The binder, a nanobody, covered a largely helical surface of the Escherichia coli Na(+)/H(+) exchanger YjcE, along with an adjoining loop. All structures and outcomes here came from prediction and may not reflect real binding.

Target sequence: MWAFSAITGQKEEEAADLFMAKMAILSVQKTEQRLLRTSTENLDNELIMETGARVIGYMRRSEDDMSENDNSYICSGAKLERTFNLAALNARRAAIYQMRARQEVSDETLAKIVSELDVLETLIMDSR

Starting nanobody: DVQLVESGGGSVQAGGSLRLSCAASGRTSSISVMAWFRQAPGKEREFVVAIRWSSGSTSYADSVKGRFTISVDNAKDTVYLQMNSLKPEDTAVYYCAAIVPRGRGGRHTVYWGLGTQVTVSS

In silico complex, binder last:
Amino acid sequence: MWAFSAITGQKEEEAADLFMAKMAILSVQKTEQRLLRTSTENLDNELIMETGARVIGYMRRSEDDMSENDNSYICSGAKLERTFNLAALNARRAAIYQMRARQEVSDETLAKIVSELDVLETLIMDSR
Amino acid sequence: DVQLVESGGGSVQAGGSLRLSCAASGRTSSISVMAWFRQAPGKEREFVVAIRWSSGSTSYADSVKGRFTISVDNAKDTVYLQMNSLKPEDTAVYYCAAIVPRGRGGRHTVYWGLGTQVTVSS
Repeated sequence: MWAFSAITGQKEEEAADLFMAKMAILSVQKTEQRLLRTSTENLDNELIMETGARVIGYMRRSEDDMSENDNSYICSGAKLERTFNLAALNARRAAIYQMRARQEVSDETLAKIVSELDVLETLIMDSR
Repeated sequence: DVQLVESGGGSVQAGGSLRLSCAASGRTSSISVMAWFRQAPGKEREFVVAIRWSSGSTSYADSVKGRFTISVDNAKDTVYLQMNSLKPEDTAVYYCAAIVPRGRGGRHTVYWGLGTQVTVSS
């Protein structure tokens, strides 16, 4: 009983991780396109595209691909990176609530993930 | 996994000082950020301060800037929170948090301590 519940919870989190990552990637891509539409400088465009690609790349990596550079995803103080990270975080929040509404995750899984997202949001907002 | 143990809480008069400690153990090399949060009775948990492990960069909540200082002892995997000029509104349970990147889908895991009580009386 307990072991079966732990296995089920792990499957829920894996499904949530994948869905949240997909929605976060789409949100970063949308944010990138919005920023490119409003930019008039070539250097700014290159920075926008490079930063977006780095944020998306972090979200596509497996645990085996982690490196020291991956730690900078949340630790960055750069305004542009914070913009992308906040877009990704908001999309993850929307995604997990959507999964809960569809009963695809338990209340316990939702609470755990939302608590983590709340901490991360605070760090992004205060990293100025 | 990472385990966090807070200490140093207690009671103090307004204007006084306390020093909190948060000792990390386990897979501490995985920690990217250490942070302090606090929660007063009937209120939402709120951010106090964070320190980024690799750079030493810090961020403070506006309500504590100039009064609180975070520092790190890398040899002991311990962070400290020096709290000066304490006010009654600083009364709360203070929680240490460690933020660890997990990789899959860009997720992070947050590990929490059990908390230490700080009481500031008028």

Numbering runs sequentially along each chain, with no antibody scheme. Mutated residues always belong to the binder, and their contact partners to the target.

## Candidate 1: Arg107Tyr/Val110Ile

In CDR3, Arg107 formed salt bridges with target Glu13, Asp17 and Glu116, while Val110 rested against Glu116 and Val119. The mutations were predicted to compromise affinity relative to the starting design. Ile110 kept the valine's partners, and Tyr107 lay against target Met20, Ile113, Glu116 and Leu117. Its new hydrogen bonds probably could not make up for losing a positive charge among acidic residues.

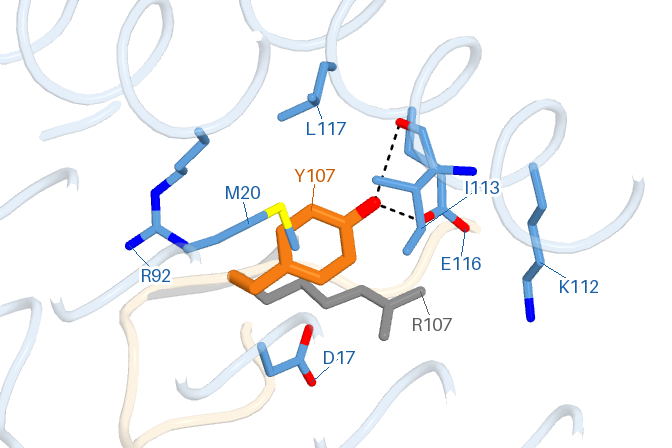
Arg107Tyr near target Asp17, Met20, Ile113 and Glu116, with the old side chain gray, the new one orange and target residues blue. These views use one predicted model apiece and draw its polar contacts as dashes; a bond that most other predictions lack is treated as absent in the text.

## Candidate 2: Ser59Asp/Gly106Ala/Val110Ser

Ser59 in CDR2 hydrogen-bonded to the backbone of target Asp126, Gly106 in CDR3 grazed Tyr58 and Tyr73, and Val110 touched Glu116 and Val119. This variant lost much of its predicted affinity. Ala106 settled against both tyrosines, but Asp59 gave up the hydrogen bond and Ser110 hardly reached Val119. Lost hydrophobic contact and an extra negative charge near Asp126 were both plausible costs.

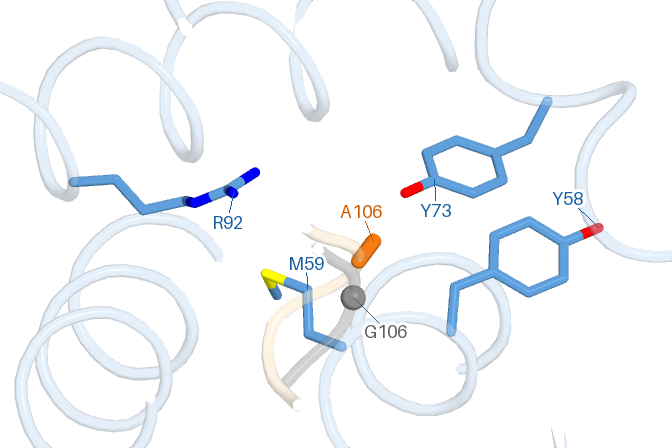
Gly106Ala beside target Tyr58, Met59, Tyr73 and Arg92.

## Candidate 3: Ser32Asp/Val33Pro/Gly105Arg

In CDR1, Ser32 touched target Asn71 and Val33 skimmed Cys75 and Leu123. In CDR3, the Gly105 backbone hydrogen-bonded to Arg92. Predicted binding was roughly preserved, and the starting design remained the running best. Pro33 sat closer to Cys75 and Leu123, and Arg105 spread across Asp17, Leu18, Ala21 and Ser62. Losses may have offset these gains, since Asp32 made little contact and binder His108 let go of target Tyr58.

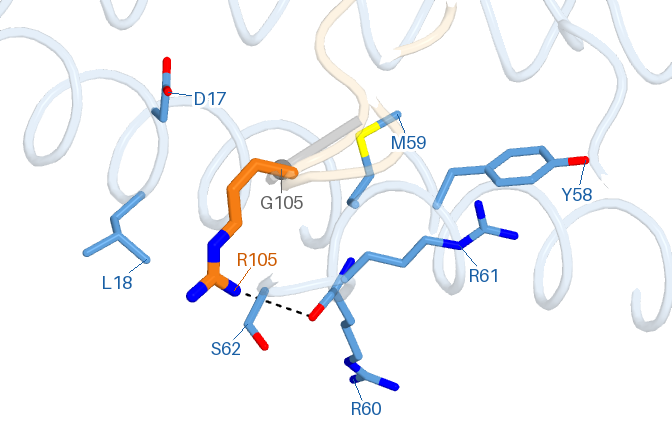
Gly105Arg with target Asp17, Leu18, Arg61 and Ser62.

## Candidate 4: Ser59Trp/Pro101Asn/Arg104Thr

Ser59 bonded to the backbone of target Asp126, while Pro101 and Arg104 in CDR3 touched Asn71 and Asp17, respectively. The mutations boosted predicted affinity, and all were carried forward in the new running best. Trp59 covered target Cys75, Asp126 and Ser127, Thr104 met Leu18, and Asn101 had no stable partner. The broad indole ring was a likely contributor, as it can bury far more surface than serine, though it was not tested alone.

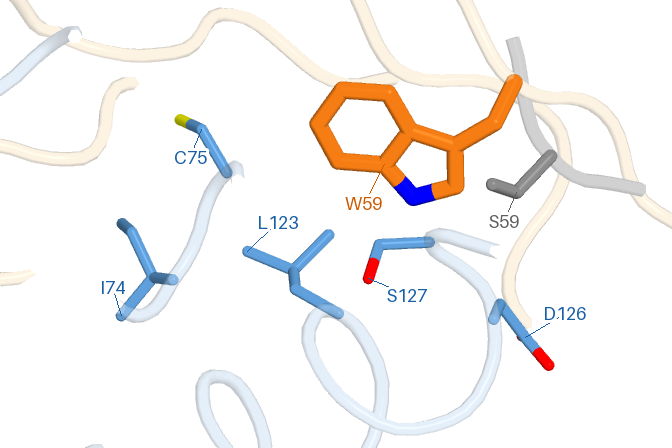
Ser59Trp next to target Cys75, Leu123, Asp126 and Ser127.

## Candidate 5: Trp59Ser/Asn101Pro/His108Phe

Trp59 lay over target Cys75, Asp126 and Ser127, Asn101 had no lasting contact, and His108 in CDR3 nestled against Tyr73, Ile74 and Leu120. This variant was predicted to lose substantial affinity. Phe108 kept the histidine's neighbours, Pro101 made only glancing contacts, and Ser59 was back to its hydrogen bond with Asp126. Removing the indole probably hurt, and the loss of histidine's polar ring may have added to that.

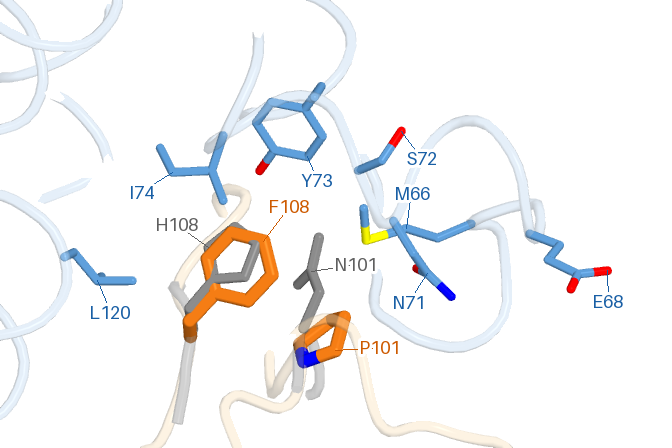
His108Phe and Asn101Pro with target Met66, Asn71, Tyr73, Ile74 and Leu120.

## Candidate 6: Ser32Arg/Gly105Phe/Gly106Met

Ser32 brushed target Ile74, and the backbones of Gly105 and Gly106 hydrogen-bonded to Arg92 and Tyr73, respectively. Binding was impaired in the prediction. Arg32 reached Asn71, Phe105 met Leu18 and Ala21 and bonded to the Arg61 backbone, and Met106 lay against Tyr58 and Met59. Both original hydrogen bonds disappeared, perhaps because replacing adjacent glycines restricted the shape of the loop.

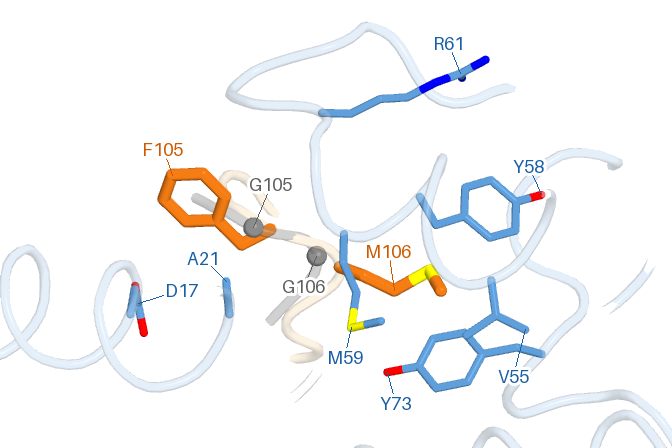
Gly106Met and Gly105Phe among target Ala21, Tyr58, Met59, Arg61 and Tyr73.

## Candidate 7: Ser29Asp/Val110Ala

Ser29 in CDR1 had no consistent partner, whereas Val110 sat against target Glu116 and Val119. The mutations severely compromised predicted affinity. Asp29 also stayed clear of the target, while Ala110 lost Val119 and only grazed Glu116. The shortened side chain at 110 was the likelier cause, since alanine would leave unfilled space against the helix.

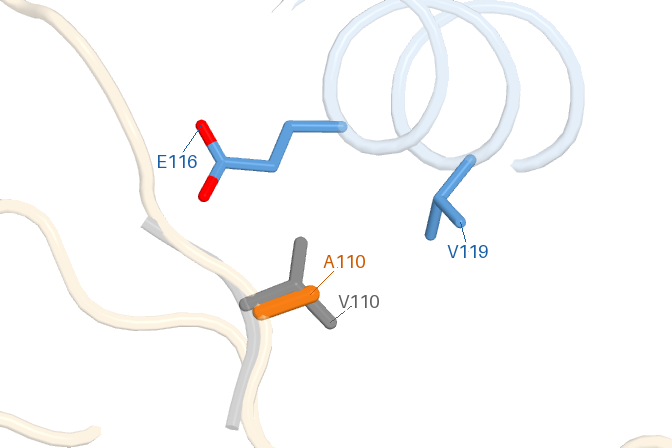
Val110Ala facing target Glu116 and Val119.

## Candidate 8: Trp59Ser/His108Asn/Val110Phe

Trp59 covered target Cys75, Asp126 and Ser127, His108 touched Tyr73, Ile74 and Leu120, and Val110 met Glu116 and Val119. The variant's computed affinity fell sharply. Ser59 retained only Asp126, and Asn108 hydrogen-bonded to Tyr73 but lost Ile74. Phe110 kept the valine's partners, yet binder Ile99 came away from target Leu123. Losing two rings and crowding position 110 may together have loosened the fit.

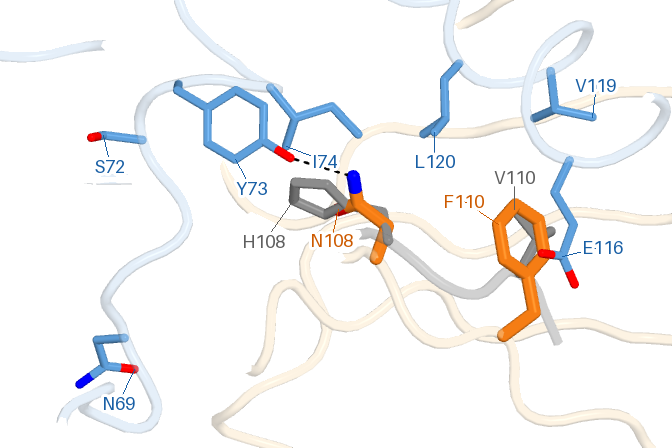
His108Asn and Val110Phe with target Tyr73, Ile74, Glu116, Val119 and Leu120.

## Candidate 9: Ile31Val/Ala50Pro/Arg102Met

Ile31 in CDR1 had no regular contact, Ala50 in CDR2 skimmed target Leu123, and Arg102 in CDR3 skimmed Glu63. Predicted binding was impaired. Pro50 moved against Leu123 and little else changed, so the contacts did not explain the result. Proline may have strained its strand, or the arginine's charge may have helped from a distance.

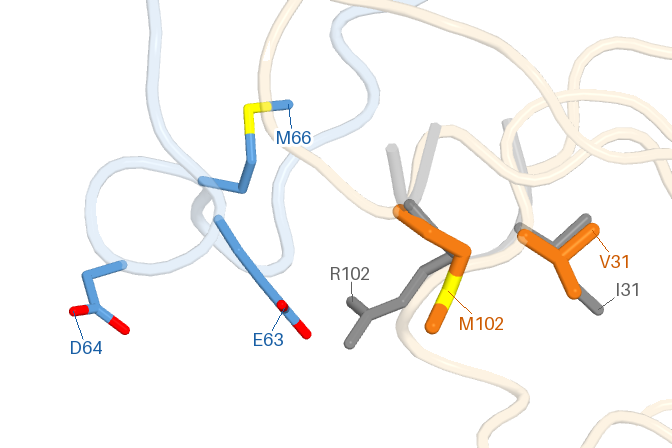
Arg102Met and Ile31Val, with target Glu63, Asp64 and Met66.

## Candidate 10: Ser54Gln/Gly105Leu

Ser54 in CDR2 had no stable partner, and Gly105 bonded to target Arg92 through its backbone. The mutations were predicted to boost affinity, and this became the running best. Gln54 lightly touched Glu68, Asn71 and Ser72. Leu105 kept the Arg92 bond, added one to the Arg61 backbone and lay against Asp17, Leu18 and Ala21. Leucine suits that partly hydrophobic patch, but either mutation could have supplied the gain.

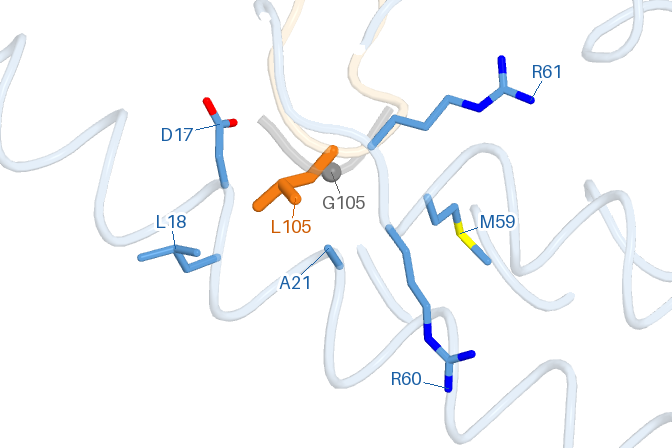
Gly105Leu beside target Asp17, Leu18, Ala21 and Arg61.

## Candidate 11: Ala35Leu/Asn101Phe/Arg102Leu

Ala35 in CDR1 grazed target Leu123, Asn101 now rested on Met66, and Arg102 brushed Glu63 and Met66. This variant suffered a large loss of predicted affinity. Leu35 reached Val119, Phe101 turned to Ile74 and Leu120, and Leu102 made little contact. The binder's framework residues Phe37 and Phe47 both lost Leu123, suggesting that the added bulk disturbed an already snug region.

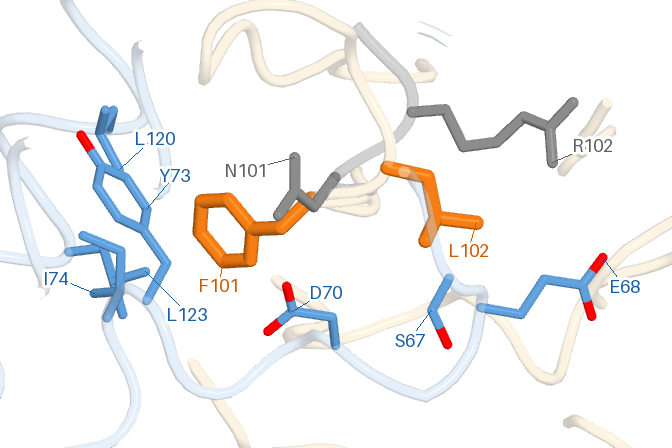
Asn101Phe and Arg102Leu with target Glu68, Ile74, Leu120 and Leu123.

## Candidate 12: Ser32Arg/Gly103Gln

The Ser32 backbone hydrogen-bonded to target Ser72, and Gly103 in CDR3 just reached Met66. Binding was expected to be impaired. Arg32 traded its bond for contact with Tyr73, and Gln103 hovered by the loop around Glu63 and Met66. Binder Asn101 and His108 gained hydrogen bonds to target Tyr58, but His108 left Tyr73, so the rearrangement may have cost more than it returned.

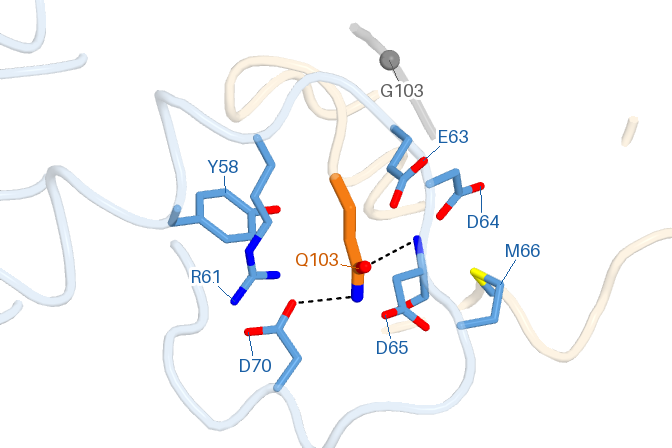
Gly103Gln near target Arg61, Glu63, Met66 and Asp70, with the old binder laid onto the new pose.

## Candidate 13: Ala35Arg/Arg102Met/Val110Phe

Ala35 lightly touched target Leu123, Arg102 skimmed Glu63 and Met66, and Val110 sat against Glu116 and Val119. The mutations badly compromised predicted affinity. The binder could not be placed reliably, so no new contacts could be assigned. A long, charged side chain near hydrophobic Leu123 was one suspect, and the bulk of Phe110 another.

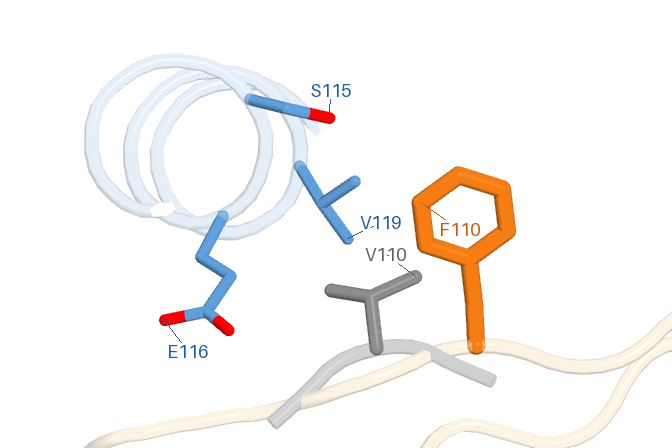
Val110Phe with target Ser115, Glu116 and Val119.

## Candidate 14: Ser32Asn/Arg102Ser/Arg107Ser

Ser32 bonded to target Ser72 through its backbone, Arg102 grazed Glu63 and Met66, and Arg107 paired with Glu13, Asp17 and Glu116. The variant lost a great deal of modelled affinity. Asn32 touched Asn71, Ser102 had no lasting partner, and Ser107 offered just a hydrogen bond to Asp17. Removing both arginines probably cost much of the attraction to this acidic surface.

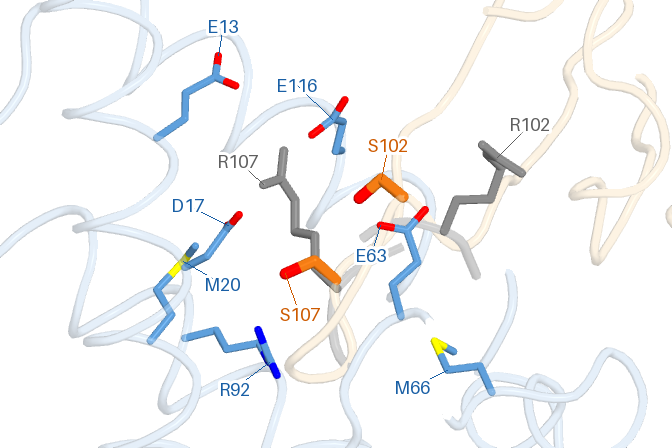
Arg107Ser and Arg102Ser with target Glu13, Asp17, Glu63 and Glu116.

## Candidate 15: Asn101Pro/Leu105Gly

Asn101 touched target Met66, while Leu105 covered Asp17, Leu18 and Ala21 and made backbone bonds to Arg61 and Arg92. Predicted binding was essentially preserved, and the running best stayed in place. Pro101 returned to Asn71, Gly105 kept both backbone bonds, and binder Arg27 gained a salt bridge to target Glu63. Neither Asn101 nor the leucine side chain therefore seemed essential, although new contacts may have compensated.

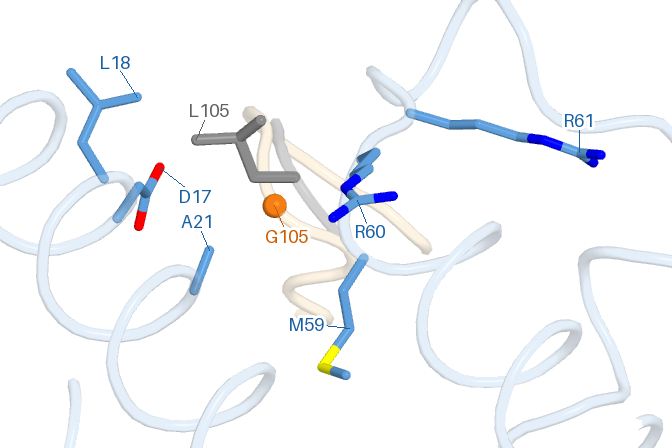
Leu105Gly near target Asp17, Leu18, Ala21 and Arg61.

## Candidate 16: Trp59Met/Arg107Ala

Trp59 lay across target Cys75, Leu123, Asp126 and Ser127 and hydrogen-bonded to the Leu123 backbone. Arg107 held its salt bridges to Glu13, Asp17 and Glu116. The mutations were predicted to compromise affinity heavily. Met59, which has no ring NH to donate, lost the hydrogen bond as well as Cys75, and Ala107 merely touched Asp17. Either loss could plausibly have driven the decline.

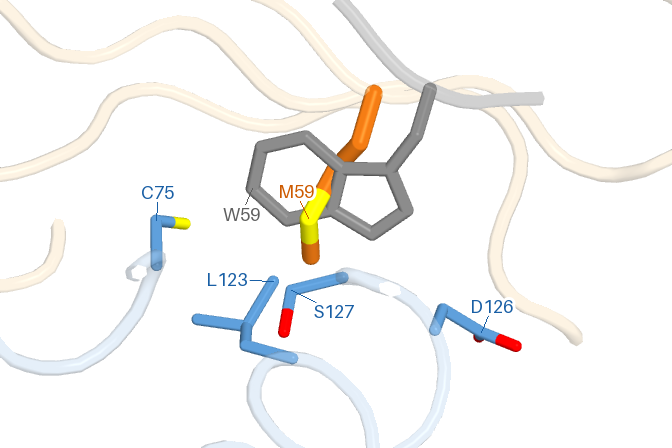
Trp59Met against target Cys75, Leu123, Asp126 and Ser127.

## Candidate 17: Arg52Asp/Trp59Ser/Leu105Arg

Arg52 in CDR2 touched target Ser72 and bonded to the Cys75 backbone, Trp59 spanned Cys75, Leu123, Asp126 and Ser127, and Leu105 covered Asp17, Leu18 and Ala21. This variant's predicted affinity dropped steeply. Asp52 had no stable partner and Ser59 only bonded to the Asp126 backbone, whereas Arg105 kept most of the leucine's contacts. Since Arg105 had been tolerated in candidate 3, the CDR2 mutations were the likelier cause.

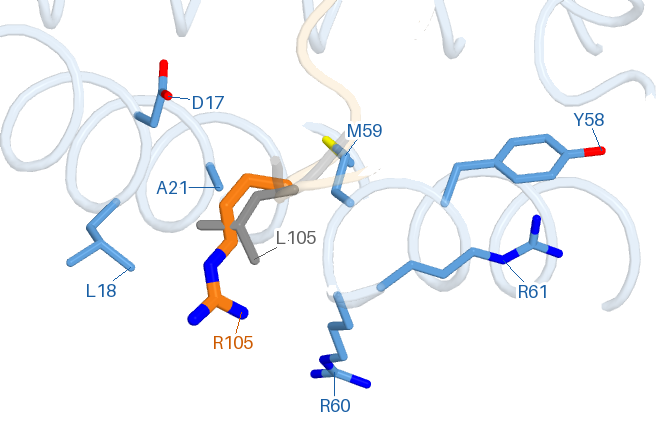
Leu105Arg among target Asp17, Leu18, Ala21 and Arg61.

## What this target wanted from a binder

The best design overall was candidate 10, carrying Ser54Gln/Ser59Trp/Pro101Asn/Arg104Thr/Gly105Leu. It had a confidently modelled interface and better predicted binding than the starting nanobody.

Final sequence: DVQLVESGGGSVQAGGSLRLSCAASGRTSSISVMAWFRQAPGKEREFVVAIRWQSGSTWYADSVKGRFTISVDNAKDTVYLQMNSLKPEDTAVYYCAAIVNRGTLGRHTVYWGLGTQVTVSS

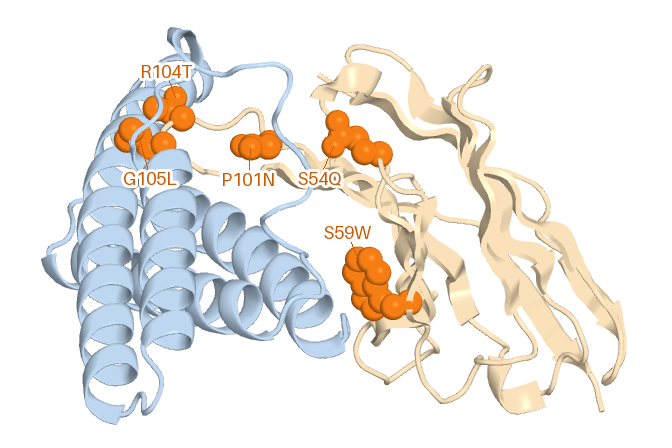
The final complex, with the target pale blue, the binder pale orange and side chains that differ from the start as orange spheres.

The predictions favored a hydrophobic core of binder Phe37, Phe47, Ile99, Val110 and Trp112 against the target helix bearing Val119, Leu120 and Leu123. Valine appeared to be the right size at 110, as candidates with smaller or larger residues there all fared worse.

Around that core, they favored arginine at 107 for the target's Glu13, Asp17 and Glu116, and tryptophan at 59 to cover Cys75 and Leu123 and donate a hydrogen bond. Binder His108 against target Tyr73, Ile74 and Leu120, and Arg52 reaching the Cys75 backbone, also looked worth keeping. Position 105 was more forgiving, seemingly relying on its backbone bonds to Arg61 and Arg92.

The predictions argued against bulk at binder position 35, against replacing Gly106, and against removing Arg102 despite its sparse contacts. Because every candidate combined mutations, each of these preferences remained an inference.